# Shaping a minibinder against a putative DNA endonuclease

The target is a putative DNA endonuclease, or possibly one domain of it: MRKLTRTQLRGWSISHLTNAQGGLCPLCGKPIDYSIPREAVVDHDHDTGEIRGVLHRSCNAAEGKVSNAAGRWGAKSTSYADIVPFLENLVQYLKSTGTGLMYPGHKSPEEAAEAKRVKRNKAAAVRRAAAKVRTMPRKET

The starting binder has 77 residues: NLENTRRYFDRWVREFERLAERARDDPELRASVRYRAEVMRDYLEFLGDESADDPELRRLYESHYRRFRRLYDRYLG

The two are predicted to dock like this:
Amino acid sequence: MRKLTRTQLRGWSISHLTNAQGGLCPLCGKPIDYSIPREAVVDHDHDTGEIRGVLHRSCNAAEGKVSNAAGRWGAKSTSYADIVPFLENLVQYLKSTGTGLMYPGHKSPEEAAEAKRVKRNKAAAVRRAAAKVRTMPRKET
Amino acid sequence: NLENTRRYFDRWVREFERLAERARDDPELRASVRYRAEVMRDYLEFLGDESADDPELRRLYESHYRRFRRLYDRYLG
């Protein structure tokens, strides 16, 4: 496996992005803009040192957070050999057809929006009642 | 892929010239202009190294390097 020097890394990454990745981050599918400092990250396998590809800095961070959470709370392992199957199952589960049943007390978006309006109006009424108790104007903040 | 390489360079040139012209009236942009040139320099150095065994890539590299050098001299020289 050929090892790149630090001076070669950025030039290689631009070539790899344009010729192997179609100019796109493989995680989000959106373009990587090299004119933005630190936008592009060369990702590697920390066990083997093999370069995987070029990601957005944010997408690289997102992968780390997702893998850490999946390992910690799901697969109960720090190994990608256990984490990756868990993530595959998670994606398939989220894409699956549901039960056709509604969870008790669930509100539609319209129902949730109405509940928020009612809560806002109640909070405003409480503030109006509290302000009425004062005998003098208060300074605005 | 030579076509992707050419498209990347052509886009970079358009964006570089646009920014470099603005930098004439806005000194805060000079660091950004220099940064873009450094990024392209790194890419061209990589292409130069890779072109040793690829005559088509070599011709493309030489053309791009000449154009890059002219832009560098015009705006950063």

The site combines a helical stretch of the target with nearby loops. From the binder's first helix, Asn4 hydrogen-bonds to the backbone of target Thr18, and Tyr8 lies against target Ile14 and Thr18. From its second helix, Tyr35, Arg36 and Val39 meet the target loop carrying Tyr34, Ser35 and Pro37, while Tyr43 and Phe46 cover the target helix from Gly11 to Ser15. Binder Asp42 and Glu50 form salt bridges with target Arg10 and Arg2, respectively.

All structures and binding effects here are computed, and none is measured at the bench. Each round makes replacements in the parent, the best design so far.

## Round 1

Q: What does N4Y/Y8N/Y35D do to the starting design?

A: Predicted affinity falls sharply, and the parent stays. Binder Asn4 supplies the parent's hydrogen bond to target Thr18, while Tyr8 and Tyr35 cover the target's helix and loop. The variant cannot be placed reliably, so the loss of two aromatic rings is only a plausible cause.

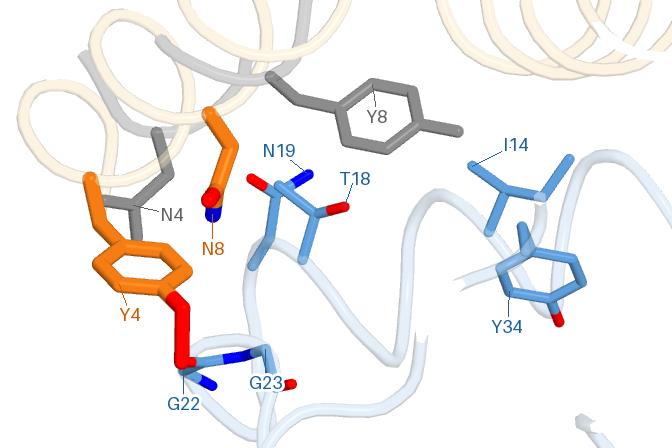
N4Y/Y8N near target Ile14, Thr18 and Asn19, with old side chains gray, new ones orange and target residues blue. The close-ups each come from a single predicted structure, whose polar contacts are dashed; only those that persist from model to model count as bonds in the text.

## Round 2

Q: How does Y35L/E50Y fare?

A: It comes out far behind in the prediction, with no trustworthy binding mode. Leucine replaces the flat ring resting on target Ser35 and Pro37, and tyrosine removes the charge paired with target Arg2. Either loss could matter.

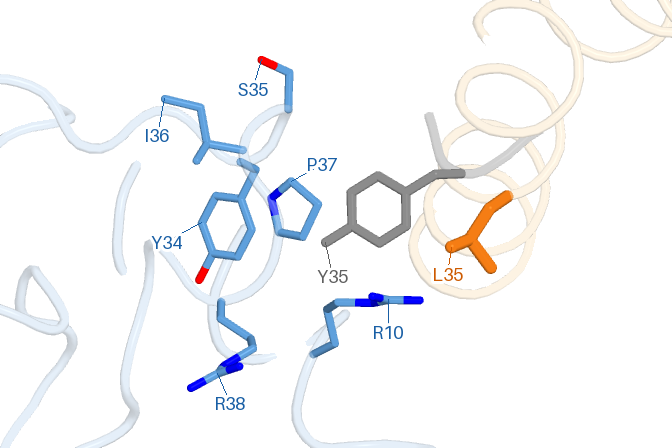
Y35L laid onto the parent's pose, beside target Ser35 and Pro37.

## Round 3

Q: What follows from N1G/D26N/F46Y?

A: Predicted affinity rises, and this becomes the parent. Binder Gly1 keeps the backbone hydrogen bond to target Asn19, and position 26 has no lasting target contact before or after. Binder Tyr46 covers target Gly11, Trp12 and Ser15 just as phenylalanine does. Glycine's lack of a side chain leaves room for a ring, but these unchanged contacts do not explain the gain.

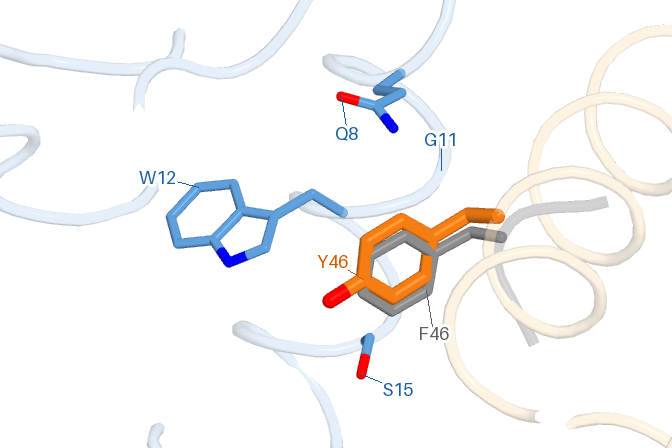
F46Y with target Gln8, Gly11, Trp12 and Ser15.

## Round 4

Q: Where does R36S/Y46M land?

A: Far behind the parent in the prediction. Serine shortens the side chain touching target Ser35, and flexible methionine replaces the ring over target Gly11, Trp12 and Ser15. That patch may prefer a broad, rigid partner, though the variant yields no dependable structure to check.

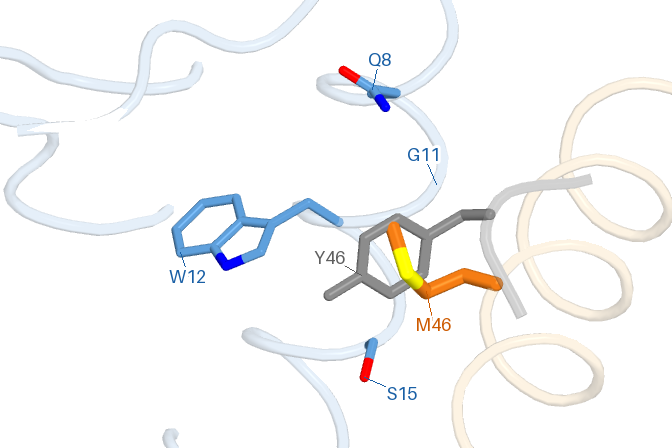
Y46M beside target Gly11, Trp12 and Ser15.

## Round 5

Q: What is the effect of Y8L/R36K/Y43N?

A: The set is predicted to diminish binding greatly, and its placement is uncertain. Lysine keeps the positive charge near target Ser35, but both binder tyrosines flanking target Ile14 are gone. Smaller side chains may leave that hydrophobic residue poorly covered.

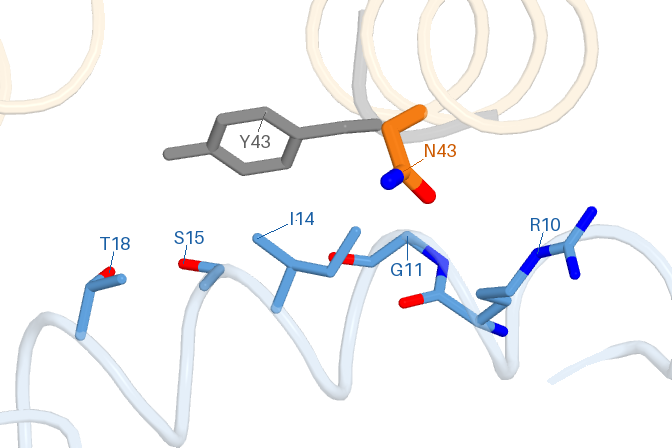
Y43N overlaid on the parent's pose, near target Ile14 and Ser15.

## Round 6

Q: Which way does N4A/L19V/Y43H move the prediction?

A: Predicted affinity falls, so the parent stands. Binder Ala4 loses the hydrogen bond to the backbone of target Thr18, and His43 keeps contact with target Ile14 but loses Ser15. Binder Arg41 also comes close to target Arg10, where like charges may repel. Position 19 of the binder stays out of the interface.

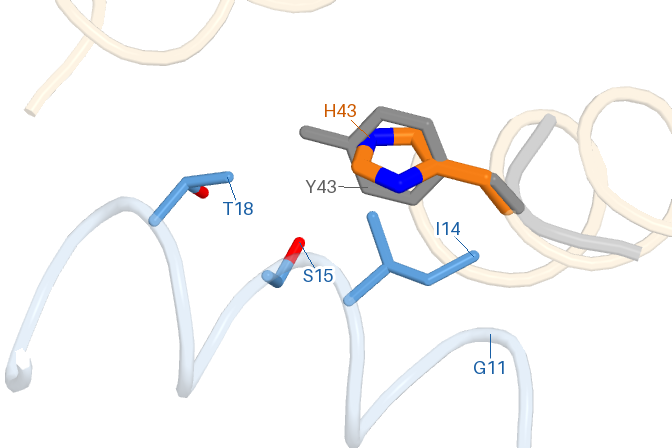
Y43H with target Gly11, Ile14, Ser15 and Thr18.

## Round 7

Q: What happens with N4P/L19V?

A: The pair comes out ahead in the prediction and is carried forward. The contacts offer no explanation: binder Pro4 only grazes target Thr18 and Asn19, the hydrogen bonds from binder positions 1 and 4 disappear, and Val19 has no regular target partner. Proline may suit the start of the binder's helix. Since round 6 shares L19V and also gives up Asn4, suspicion there shifts toward Y43H, without isolating it.

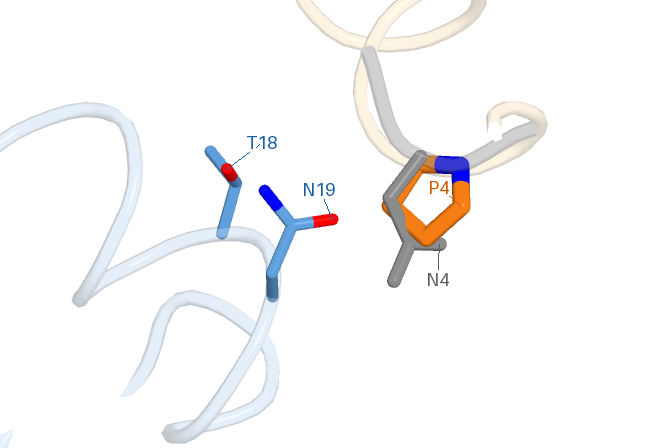
N4P next to target Thr18 and Asn19.

## Round 8

Q: How does Y35N/E50H compare with the parent?

A: Predicted affinity falls steeply. In the parent, binder Tyr35 rests on target Ser35 and Pro37 and hydrogen-bonds to target Arg10. Asn35 instead bonds to the backbone of target Ser35, apparently a poor trade. Binder His50 also loses the glutamate's now faint touch on target Arg2, and binder Val39 comes off target Arg10.

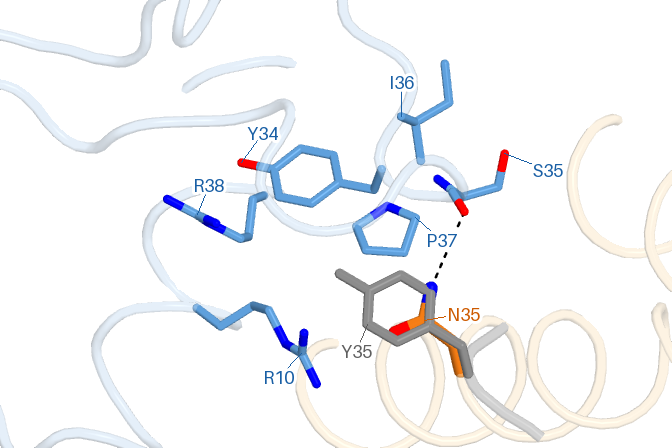
Y35N among target Arg10, Ser35 and Pro37.

## Round 9

Q: What comes of Y8W/R36Q/V39M?

A: It finishes far behind in the prediction, without a credible docked arrangement. In the parent, binder Tyr8 covers target Ile14 and Thr18, Arg36 hydrogen-bonds to target Ser35, and Val39 fits against target Arg10 and Tyr34. Longer methionine might crowd that spot, but any of the replacements could contribute.

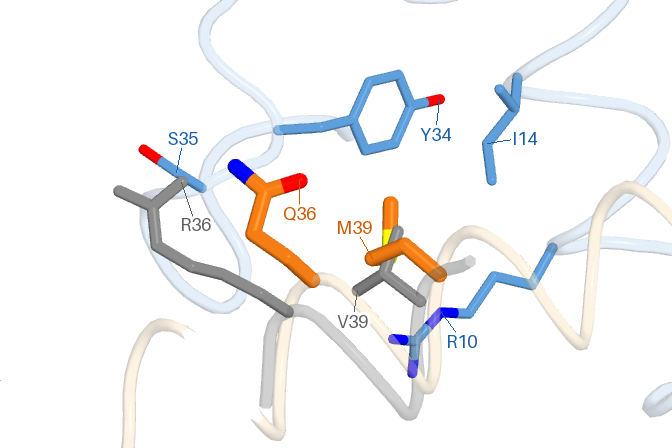
R36Q/V39M near target Arg10, Tyr34 and Ser35.

## Round 10

Q: What does Y35F/D42T/Y43I do?

A: It is predicted to diminish binding severely. Phenylalanine lacks the hydroxyl that bonds to target Arg10, threonine cannot form the salt bridge to that same arginine, and isoleucine replaces the ring over target Ile14 and Ser15. With no reliable complex, these remain candidate causes.

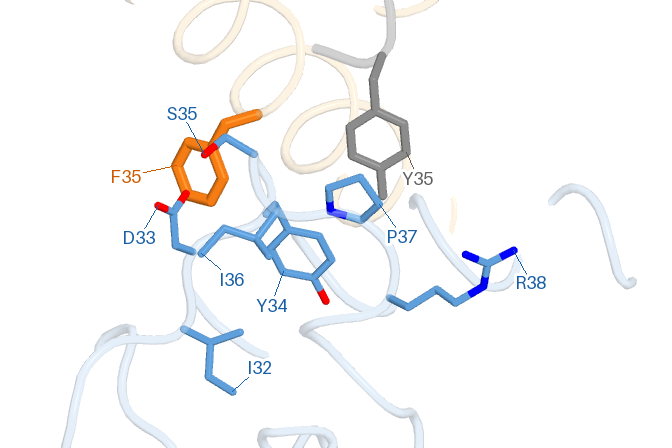
Y35F superimposed on the parent's pose, by target Tyr34, Ser35 and Pro37.

## Round 11

Q: And T5L/Y35F/E50Y?

A: Predicted affinity falls a long way, and the binder's position is unresolved. In the parent, Thr5 and Glu50 only brush target Asn19 and Arg2, respectively. Bulkier, less polar residues may suit those polar neighbours badly, or the missing hydroxyl of binder Tyr35 may matter.

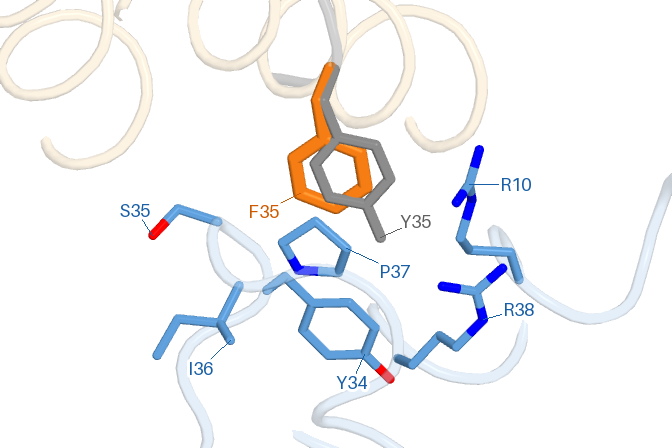
Y35F set onto the parent's pose, with target Arg10, Ser35 and Pro37.

## Round 12

Q: How does the design respond to E38F/Y46H/E50D?

A: It comes out far behind in the prediction, with no settled geometry. Phenylalanine removes an acid at the fringe of target Arg10, histidine offers a smaller, more polar ring to target Gly11, Trp12 and Ser15, and aspartate shortens the reach toward target Arg2. Both packing and charge attraction may suffer.

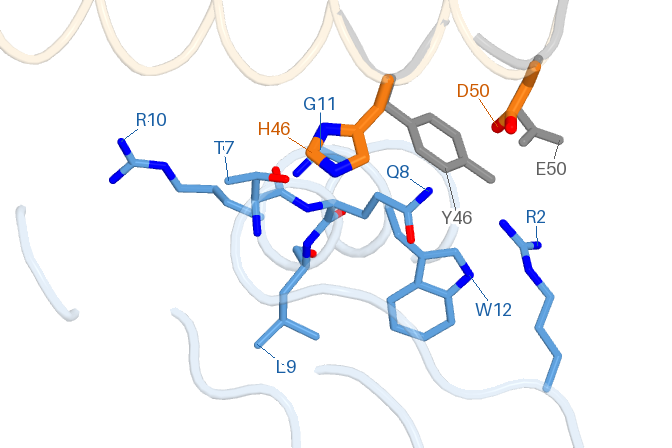
Y46H/E50D laid over the parent's pose, near target Arg2, Gly11 and Trp12.

## Round 13

Q: What results from Y8W/R11K/D49E?

A: The set is predicted to boost binding and becomes the parent. Binder Trp8 keeps contact with target Ile14 but leaves Thr18, and Glu49, longer than aspartate, reaches a new hydrogen bond with target Gln8. Binder position 11 remains without a steady contact.

The loop contacts shift too. The binder's own Trp12 now lies against target Tyr34 and Ser35, binder Tyr35 moves its hydrogen bond from target Arg10 to the backbone of Tyr34, and binder Arg36 largely releases target Ser35. Wider aromatic coverage and the new polar contact may both help.

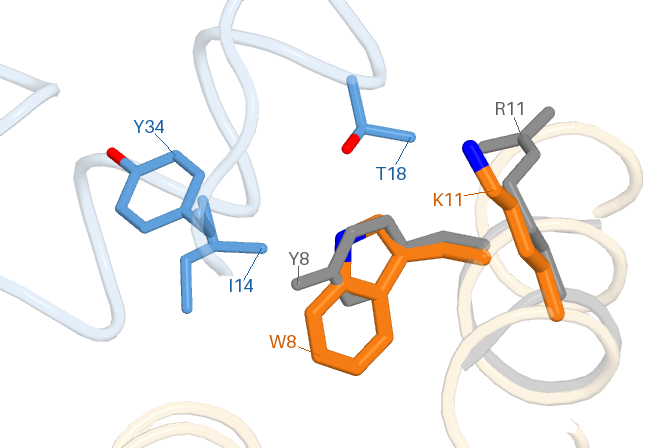
Y8W/R11K with target Ile14, Thr18 and Tyr34.

## Round 14

Q: Where does W8Y/D42R leave the design?

A: Predicted affinity falls heavily, and no convincing complex emerges. Tyrosine at binder position 8 serves earlier parents against target Ile14, so the charge reversal is the likelier cause: it puts an arginine where an acid pairs with target Arg10.

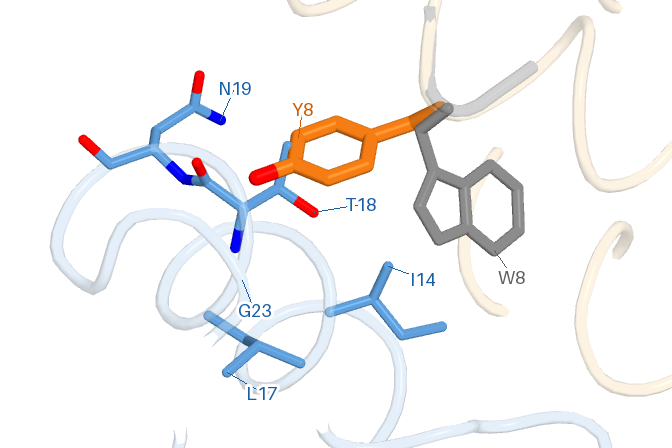
W8Y placed on the parent's pose, near target Ile14 and Thr18.

## Round 15

Q: What about P4A/Y35E/E38P?

A: This variant lands far behind in the prediction and cannot be positioned with confidence. Binder Pro4 and Glu38 touch the target only lightly, but Tyr35 both covers the target loop and bonds to its backbone. Glutamate removes that ring, and proline at 38, lacking a backbone amide hydrogen, may distort the binder's second helix.

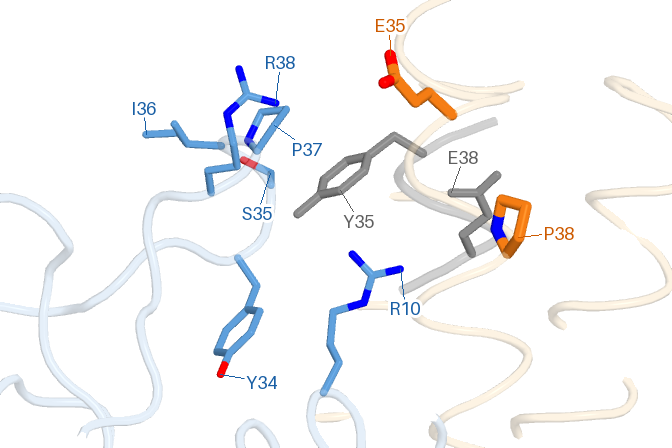
Y35E/E38P overlaid on the parent's pose, beside target Arg10, Tyr34 and Pro37.

## Round 16

Q: How does R36H/D42N/E50K turn out?

A: It is predicted to diminish binding markedly, leaving the bound arrangement unclear. Binder Arg36 scarcely meets target Ser35, whereas Asp42 and Glu50 both form salt bridges in this parent. Neutralizing one acid and reversing the other probably spoils the match to target Arg10 and Arg2.

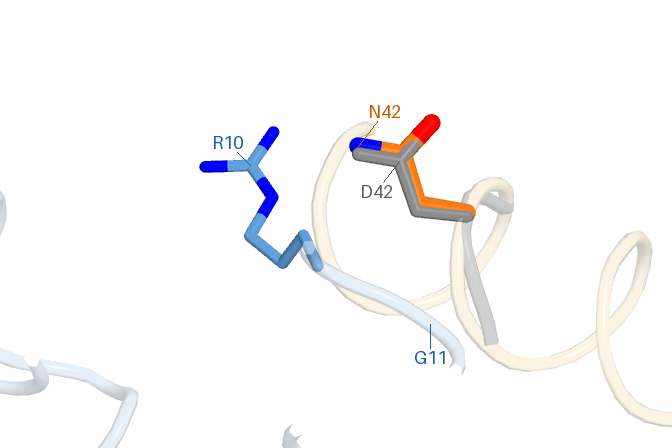
D42N mapped onto the parent's pose, with target Arg10 and Gly11.

## Round 17

Q: What does W8R/Y35F bring?

A: Predicted affinity falls by a wide margin. Binder Arg8 exchanges packing against target Ile14 for a hydrogen bond to Thr18. Binder Phe35 still covers target Ser35 and Pro37 but cannot bond to the backbone of Tyr34. Binder Trp12 leaves the target loop, and Thr5 loses the parent's hydrogen bond to target Asn19. Renewed contact between binder Arg36 and target Ser35 apparently does not compensate.

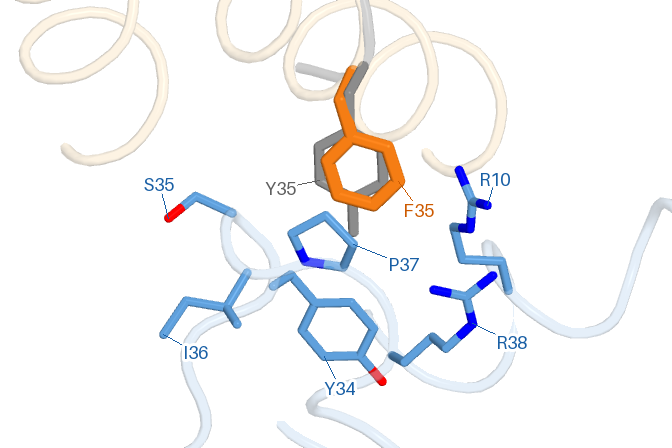
Y35F alongside target Tyr34, Ser35 and Pro37.

## Round 18

Q: How does W8V/W12L/E50Q do?

A: It comes out far behind in the prediction, and the parent is kept. Binder Val8 touches target Thr18 instead of Ile14, Leu12 no longer holds target Tyr34 and Ser35, and neutral Gln50 loses the salt bridge to target Arg2. Again binder Arg36 returns to target Ser35 while Thr5 loses its bond to target Asn19. The smaller side chains seem unable to span the surface that the tryptophans cover.

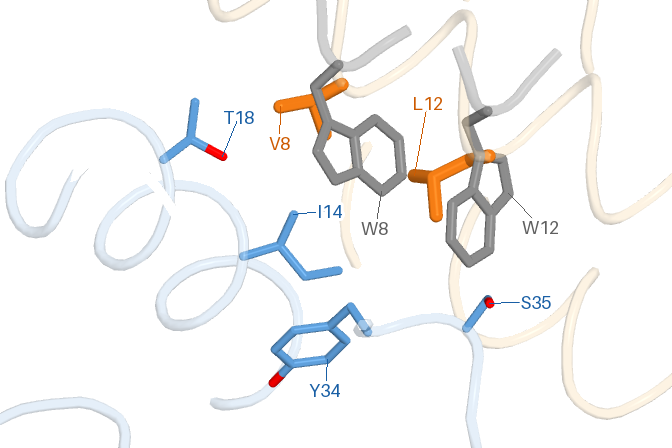
W8V/W12L with target Ile14, Thr18, Tyr34 and Ser35.

## What this target wants

The best design comes from round 13 and carries N1G/N4P/Y8W/R11K/L19V/D26N/F46Y/D49E. It comes out far ahead of the start in the prediction, with a confidently modelled interface.

Its sequence is: GLEPTRRWFDKWVREFERVAERARDNPELRASVRYRAEVMRDYLEYLGEESADDPELRRLYESHYRRFRRLYDRYLG

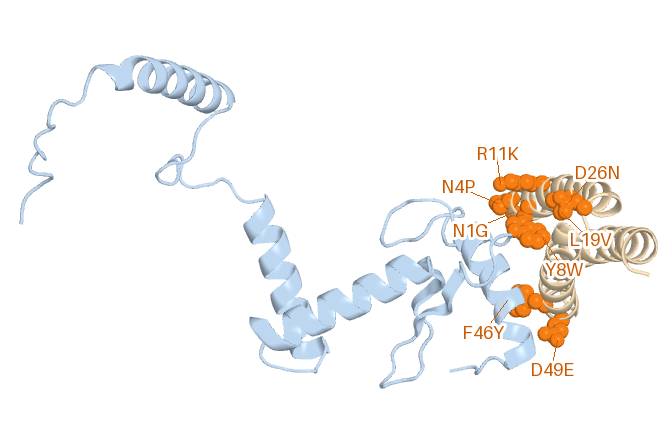
The whole final complex, with the target pale blue, the binder pale orange and side chains that differ from the start as orange spheres.

The predictions favor broad aromatic coverage. Binder Trp8 and Tyr43 flank target Ile14, and a tyrosine or phenylalanine at 46 lies over target Gly11, Trp12 and Ser15. Binder Trp12 and Tyr35 hold the target loop, with Tyr35 supplying both a ring and a hydrogen bond.

They also favor acids facing the target's arginines: binder Asp42, with compact Val39 nearby, at Arg10, and binder Glu50 at Arg2. At the edges, polar Glu49 and Thr5 on the binder hydrogen-bond to target Gln8 and Asn19.

Because the replacements come in groups, each single-position preference is an inference. Taken together, the predictions argue against shrinking the interface rings, removing the hydroxyl of binder Tyr35, neutralizing or reversing the acids at 42 and 50, and putting proline inside the binder's second helix.